Scientist: The target is a bacterial DUF4398 domain-containing protein: MKMFKKLVPGLLIIVGLVACHPRPTEELAIADVALKAAQKVKADSLAPDFFRKAENFYLRAKKDFTEGYYDSCKKFANQARMMAEKAEYRALQKQTQIKNRVVGDDDASGGSSDPFKPKGAEGLK

The starting binder is a nanobody, numbered sequentially along its chain: EVQLVESGGGVVQPGGSLRLSCVASRIVLSLMIMAWYRQTPGNQRDWLATIARSGITAYADSVKGRFTVSRDNAKNTVYLQMNSLRPEDTALYYCRDRSHDYWGQGTLVTVSS

In silico complex, binder last:
């Protein structure tokens, strides 16, 4: 006579914690869009230091996303977006300088506030 | 100061379409990245779509293929075209400047038969 006496019905329903872990798909998507926008204006060649930093932050964000480190993923995705915006701004600056030299005309319009300047872009050379 | 104003919300039948607008005013033009969200009562705001100034877009899986984001930079306006609307799309819809963290007031969309 065999008695399996103690089946502990330890069905723990893990509820709520799964629903409280939003994946940072927005932050990754925005970082990707920002990198693509910077590349469209040739920031990979015109602002390579900022663009490479944006790529590195984006790759770290993607790795953290895959590994489930969502707070770190959000941080690096946001840093990727910020660096990509700096790269885009710098690339647009250089395109304006190149255009002015090729045209050879005094276009006279410069010197006003720059609506493309991202947060934290003070002092860009 | 940037102000964002959404419009175009209303009541529509299932399968219908709406186009939402988000107009920016008093801009120092720094609208590099704009996004759309929605919120139902008792829930967090859900991201739907993002558009860069250049026109590059991304979408949440829940709306991909049904919603299209676009922009008209001359009008400082971002649009959300919503097709094949379902009752679960009923929500308050917001636009946001992701570059500087400005929000609109929202526009209500109700999808009901």
């Amino acid at each position: 006579m065999k008695m399996f006496k103690k089946l502990v019905p330890g069905l723990l329903i893990i509820v709520g914690l799964v629903a409280c872990h939003p994946r940072p798909t927005e932050e990754l998507a925005i970082a990707d869009v920002a990198l693509k926008a910077a590349q469209k204006v040739k920031a990979d060649s015109l602002a390579p230091d900022f663009f490479r930093k944006a790529e590195n932050f984006y790759l770290r964000a993607k790795k953290d996303f895959t590994e489930g480190y969502y707070d770190s993923c959000k941080k690096f995705a946001n840093q990727a977006r910020m660096m990509a915006e700096k790269a885009e701004y710098r690339a647009l600056q250089k395109q304006t300088q190149i255009k002015n030299r090729v045209v050879g005309d005094d276009d006279a319009s410069g010197g006003s506030s720059d609506p493309f300047k991202p947060k934290g872009a003070e002092g860009l050379k | 100061e940037v102000q964002l104003v959404e419009s175009g919300g209303g009541v529509v039948q299932p399968g219908g379409s709406l186009r939402l607008s988000c107009v920016a005013s008093r801009i120092v033009l720094s609208l590099m990245i704009m996004a759309w969200y929605r919120q139902t009562p008792g829930n967090q705001r859900d991201w739907l779509a993002t558009i860069a100034r250049s026109g590059i877009t991304a979408y949440a899986d829940s709306v991909k293929g049904r919603f299209t984001v676009s922009r008209d930079n001359a009008k400082n306006t971002v649009y959300l075209q919503m097709n094949s609307l379902r009752p679960e799309d009923t929500a308050l819809y917001y636009c946001r400047d992701r570059s500087h963290d400005y929000w609109g007031q929202g526009t209500l969309v109700t999808v009901s038969s």

Where do they meet?

Colleague: Mainly on the target's helices. All structures and binding effects here are computed, not measured. Target Ile30, Val33, Ala34 and Ala37 form a nonpolar patch that meets binder Ile33, Thr50 and Ile56. Around it, target Glu26 engages binder Tyr37, Trp47, Arg96 and Arg98, and target Glu85 hydrogen-bonds to binder Ser99.

Scientist: What does mutating the binder's Ser54 to Val, in CDR2, do?

Colleague: Predicted affinity increases. Valine keeps serine's backbone hydrogen bond to target Lys40 and adds packing against that lysine and Ala37, probably extending the nonpolar interface. This variant becomes the parent sequence.

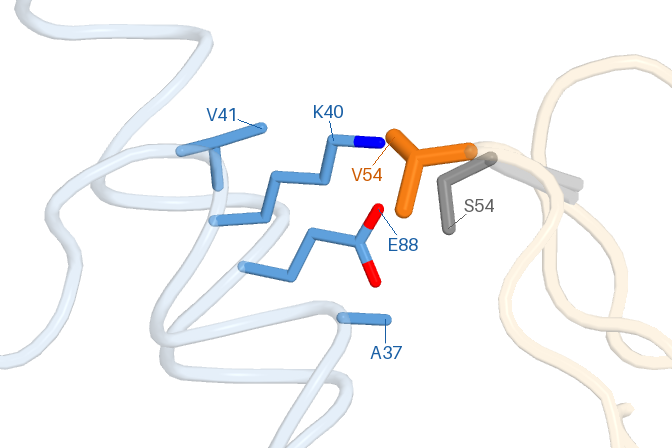
Ser54 to Val near target Ala37, Lys40, Val41 and Glu88, with the old side chain gray, the new one orange and target residues blue. Here and below, any dashes link polar atoms that lie close in one sampled model; a bond that most other predictions lack is treated as absent in the text.

Scientist: Next, Ile33 to Val in CDR1, with Ile56 to Leu?

Colleague: Computed binding goes down. The shorter Val33 loses target Ala34, while Leu56 trades target Val33 for Ala37 and Lys40. The pose shifts, and binder Tyr37 leaves target Glu26. Either mutation could be responsible, and neither is kept.

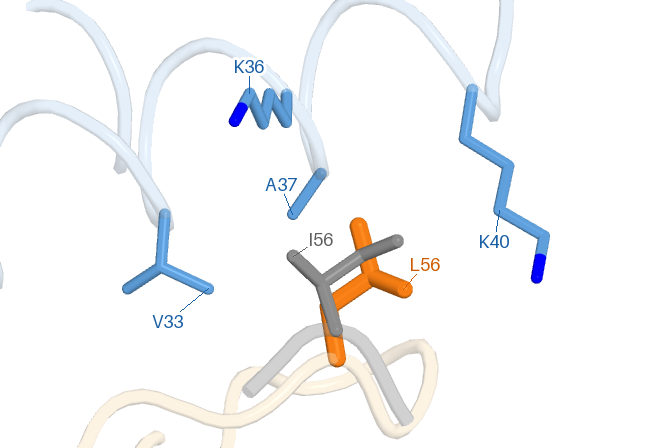
Ile56 to Leu beside target Val33, Lys36, Ala37 and Lys40.

Scientist: And Val28 to Phe, in CDR1, with Ile56 to Asp?

Colleague: That pair is predicted to be strongly deleterious. Neither residue at 28 holds a steady contact. Asp56 forms a salt bridge with target Lys40 but gives up target Val33. The charge may poorly replace nonpolar packing, though Phe28 could also contribute.

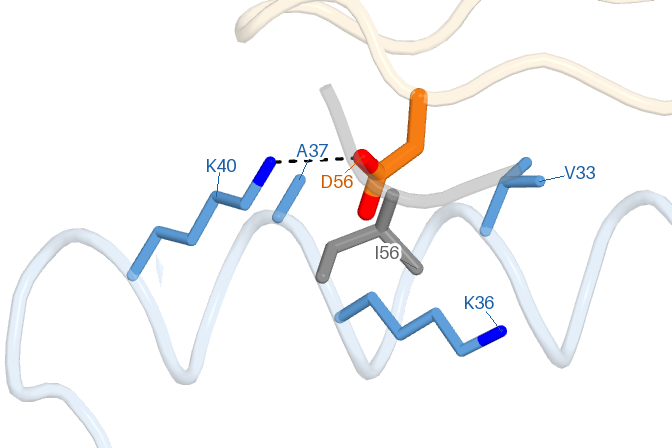
Ile56 to Asp with target Val33, Lys36, Ala37 and Lys40.

Scientist: How about Val54 to Arg plus Thr57 to Ser?

Colleague: Predicted affinity decreases sharply. Arg54 pairs with target Glu88, abandoning valine's packing on Ala37 and Lys40 and its backbone hydrogen bond, and the pose moves. Position 57 only grazes target Val33 either way, so I suspect the arginine.

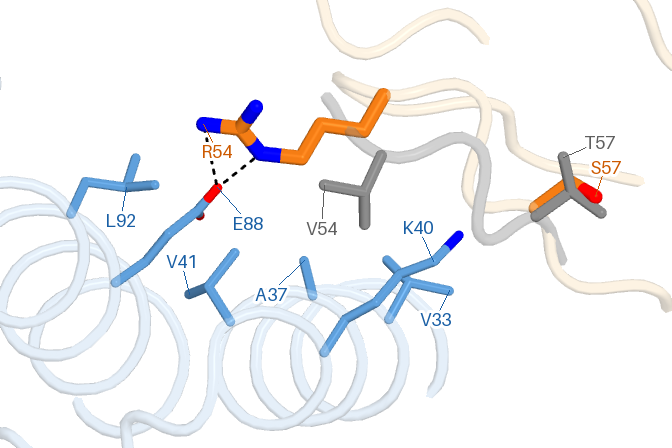
Val54 to Arg and Thr57 to Ser among target Val33, Ala37, Lys40, Val41, Glu88 and Leu92.

Scientist: What about Ile56 to Ser alone?

Colleague: Computed binding goes down steeply. Isoleucine rests against target Val33 and Lys36, whereas the serine variant has no reliable pose to inspect. A small polar side chain presumably cannot cover that surface.

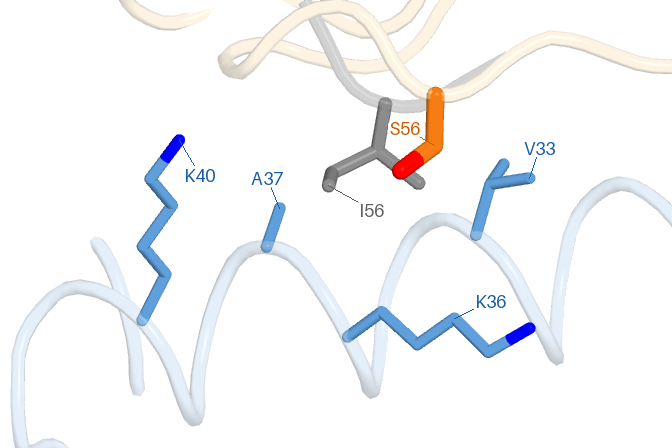
Ile56 to Ser by target Val33, Lys36, Ala37 and Lys40.

Scientist: In CDR1, what happens with Ile27 to Met?

Colleague: It is predicted to be neutral, so the parent sequence stays. Neither side chain steadily touches the target. Elsewhere, binder Arg53 gains a salt bridge to target Glu88, and binder Thr50 loses target Val33.

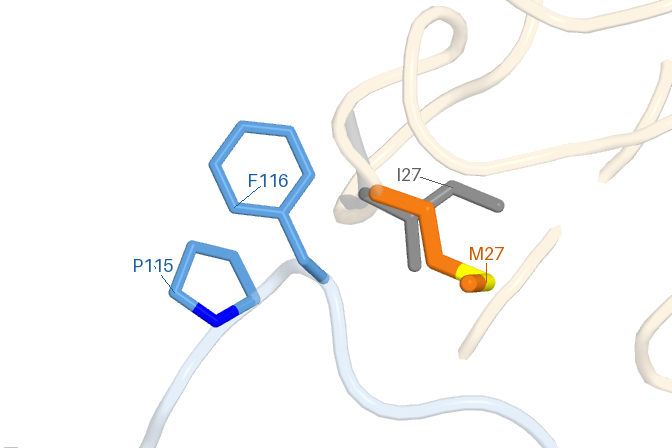
Ile27 to Met near target Pro115 and Phe116.

Scientist: And Val28 to Arg?

Colleague: Predicted affinity decreases greatly, although neither residue has a lasting target contact. Binder Thr50 leaves target Val33, but it does so in the neutral Met27 variant too. The contacts don't explain this one.

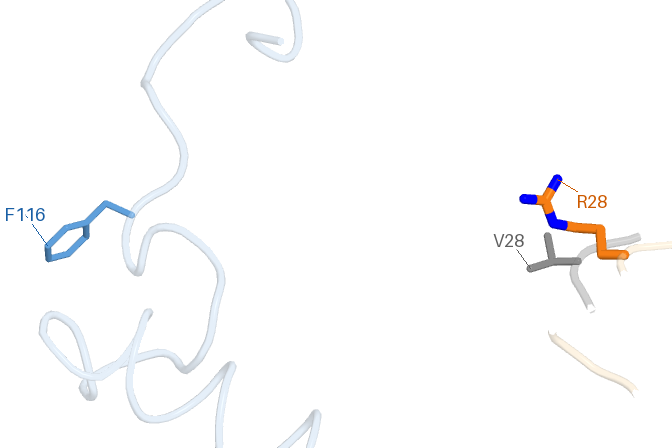
Val28 to Arg near target Phe116.

Scientist: What does Leu29 to Val do?

Colleague: The mutation is predicted to be highly deleterious. Neither side chain engages the target, yet binder Ile33 loses target Ala34, Thr50 loses target Val33, and Arg98 loses a backbone hydrogen bond to target Arg81. An indirect effect through CDR1's shape is possible.

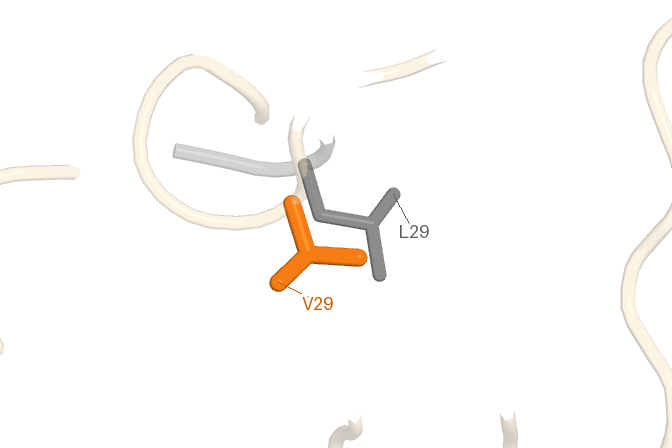
Leu29 to Val, with the old binder overlaid on the new pose and no target residue close enough to draw.

Scientist: Over in CDR3, Ser99 to Asn?

Colleague: Computed binding goes down. Asparagine keeps serine's hydrogen bond to target Glu85 and adds another to Arg81, but the pose shifts. The longer side chain may fit only by moving the binder, and an extra bond need not repay that.

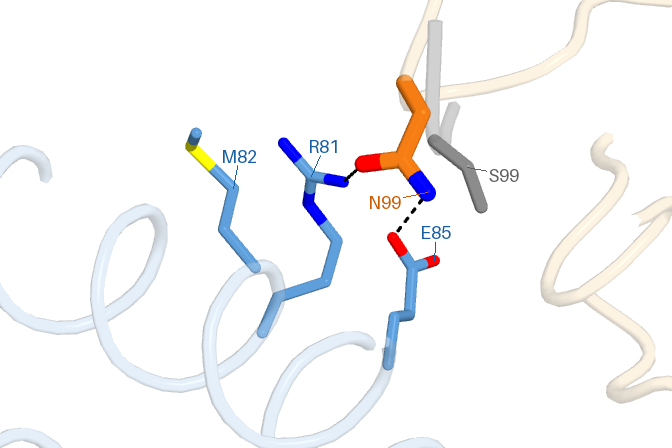
Ser99 to Asn beside target Arg81, Met82 and Glu85, with the old binder overlaid on the new pose.

Scientist: How does Val28 to Ile fare?

Colleague: Predicted affinity is essentially unchanged, and valine stays. Isoleucine is chemically similar and likewise makes no steady contact. Binder Met32 picks up target Glu88 and binder Ile33 picks up target Ile30, without evident benefit.

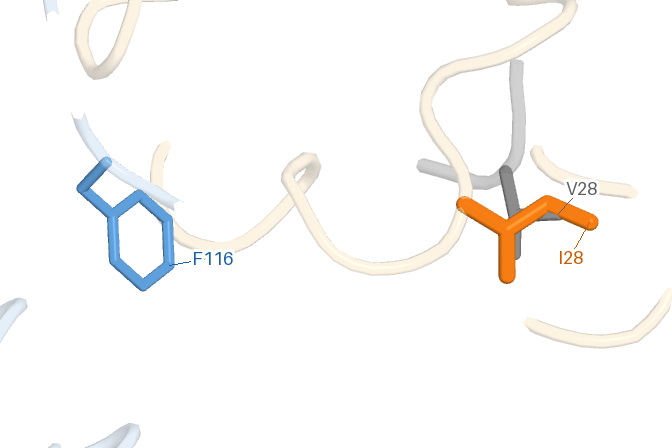
Val28 to Ile near target Phe116.

Scientist: What about Val28 to Phe with Ala58 to Val, in CDR2?

Colleague: Computed binding goes down a long way. Phe28 now reaches target Pro118, Ala121 and Leu124, and Val58 presses on target Ala29 and Val33, which alanine only brushes. But the pose moves, and binder Ile33 and Thr50 lose target Ala34 and Val33, respectively. Either bulkier residue might be displacing the binder.

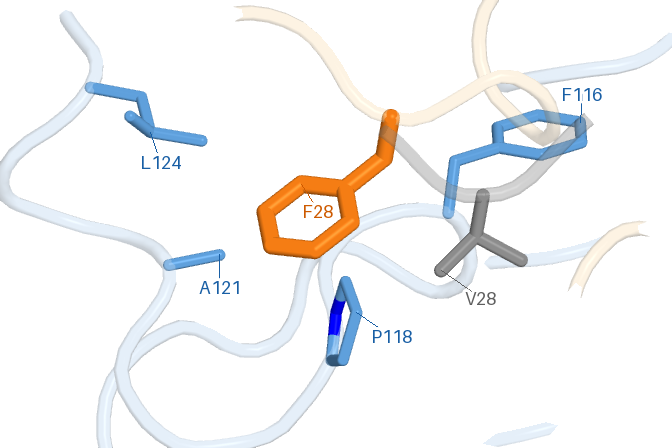
Val28 to Phe with target Phe116, Pro118, Ala121 and Leu124.

Scientist: And Leu29 to Ile?

Colleague: Predicted affinity decreases substantially. Position 29 again makes no steady contact, and the same interactions with target Ala34, Val33 and Arg81 disappear as with valine. Both replacements branch next to the backbone, which this loop position may tolerate poorly.

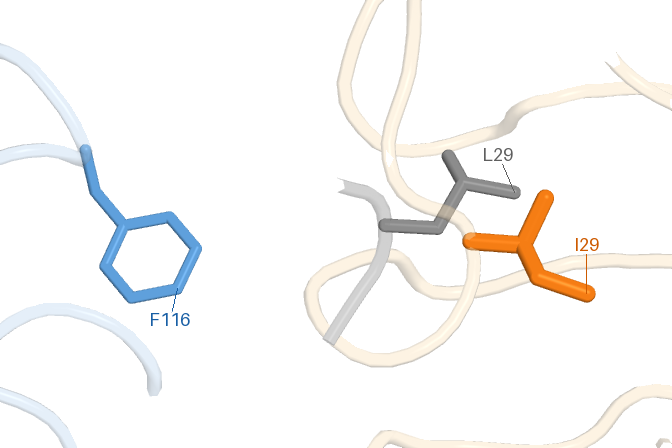
Leu29 to Ile near target Phe116.

Scientist: Suppose we combine Leu31 to Glu in CDR1 with Arg53 to Lys in CDR2?

Colleague: Together they are predicted to be strongly deleterious. Leu31 skims target Leu92 and Arg53 packs against it. Glu31 has no steady partner, Lys53 sits against target Glu88 instead, and binder Ser99 loses its hydrogen bond to target Glu85. Uncovering Leu92 may matter, but the mutations can't be separated.

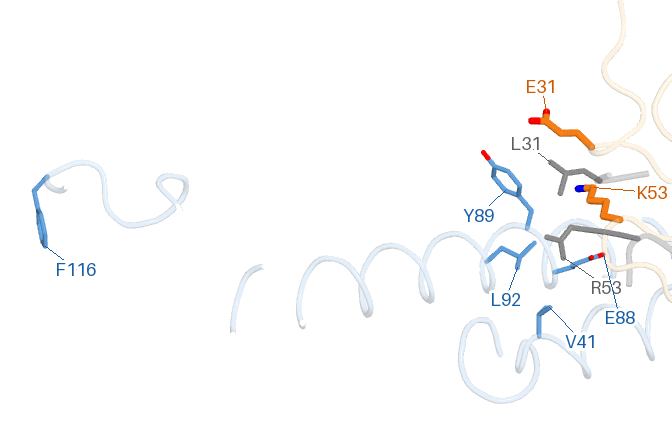
Arg53 to Lys and Leu31 to Glu among target Val41, Glu88, Tyr89, Leu92 and Phe116.

Scientist: What about Leu29 to Glu with Thr50 to Val, in CDR2?

Colleague: Computed binding goes up, making this the parent sequence. Unlike leucine, Glu29 lightly touches target Pro115 and Lys117. Val50 keeps threonine's contacts with target Ile30 and Val33, with a methyl replacing the hydroxyl, which should suit those nonpolar partners. Binder Met32 also gains packing on target Glu85, Glu88 and Tyr89. Neither mutation appears alone, so the credit belongs to the pair.

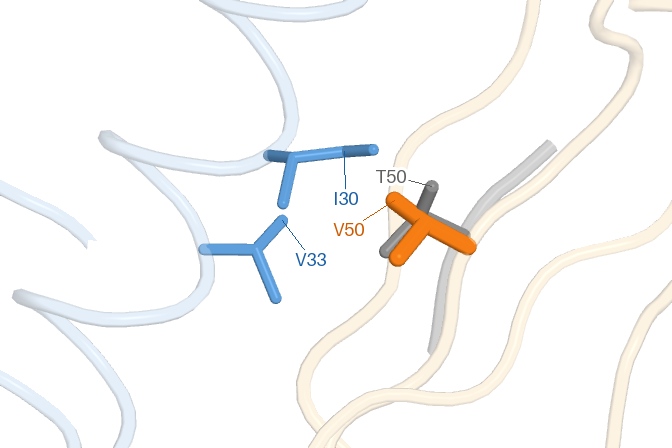
Thr50 to Val against target Ile30 and Val33.

Scientist: And Arg98 to Lys, in CDR3?

Colleague: That is predicted to be neutral, and arginine stays. Lysine preserves the salt bridge to target Glu26 and the packing on Ile30, perhaps explaining the tolerance. Where arginine sits close to the like-charged target Arg81, lysine packs against it and makes a backbone hydrogen bond.

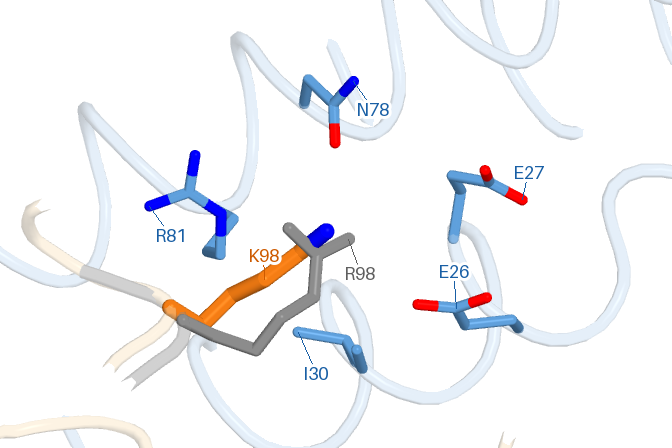
Arg98 to Lys among target Glu26, Glu27, Ile30, Asn78 and Arg81.

Scientist: What does Thr57 to Ser do by itself?

Colleague: Computed binding holds about level, so threonine remains. Both residues merely graze target Val33. This supports suspecting Arg54 in the earlier pair, although the parent sequence has since changed.

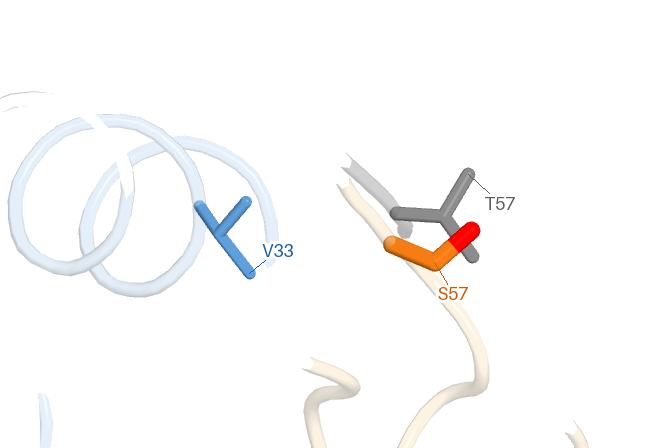
Thr57 to Ser beside target Val33.

Scientist: Which design comes out best overall?

Colleague: The one carrying Leu29 to Glu, Thr50 to Val and Ser54 to Val, with a confidently modelled interface and higher predicted affinity than the start: EVQLVESGGGVVQPGGSLRLSCVASRIVESLMIMAWYRQTPGNQRDWLAVIARVGITAYADSVKGRFTVSRDNAKNTVYLQMNSLRPEDTALYYCRDRSHDYWGQGTLVTVSS

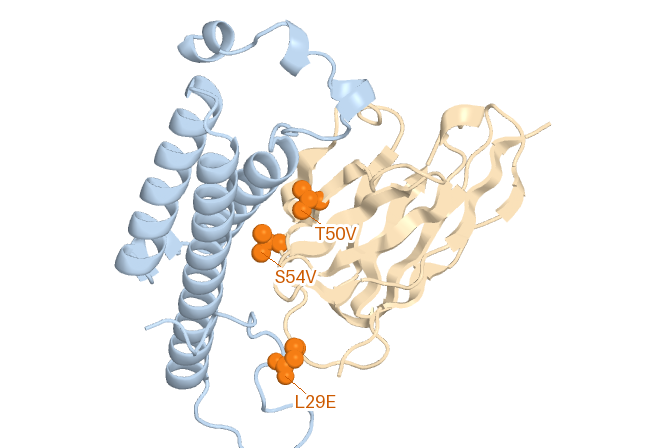
The final complex, with the target pale blue, the binder pale orange and side chains that differ from the start as orange spheres.

Scientist: So what does this target want from a binder?

Colleague: The predictions favor aliphatic side chains over target Ile30, Val33, Ala34, Ala37 and the hydrocarbon stems of Lys36 and Lys40. The binder supplies Ile33, Val54, Ile56 and Val50, the last supported only alongside Glu29.

Around that patch, the favored design meets target Glu26 with Tyr37, Trp47 and positive charges at 96 and 98, where position 98 accepts arginine or lysine. Small Ser99 hydrogen-bonds to target Glu85, Met32 lies against target Glu88 and Tyr89, and Ser30 and Arg53 touch target Phe116.

The predictions disfavor serine at binder position 56, asparagine at 99, arginine at 28, and valine or isoleucine at 29. Variants with Arg54, Asp56 or Phe28 also fare poorly, though each carries another mutation. Above all, avoid trading the nonpolar packing for new salt bridges or peripheral contacts.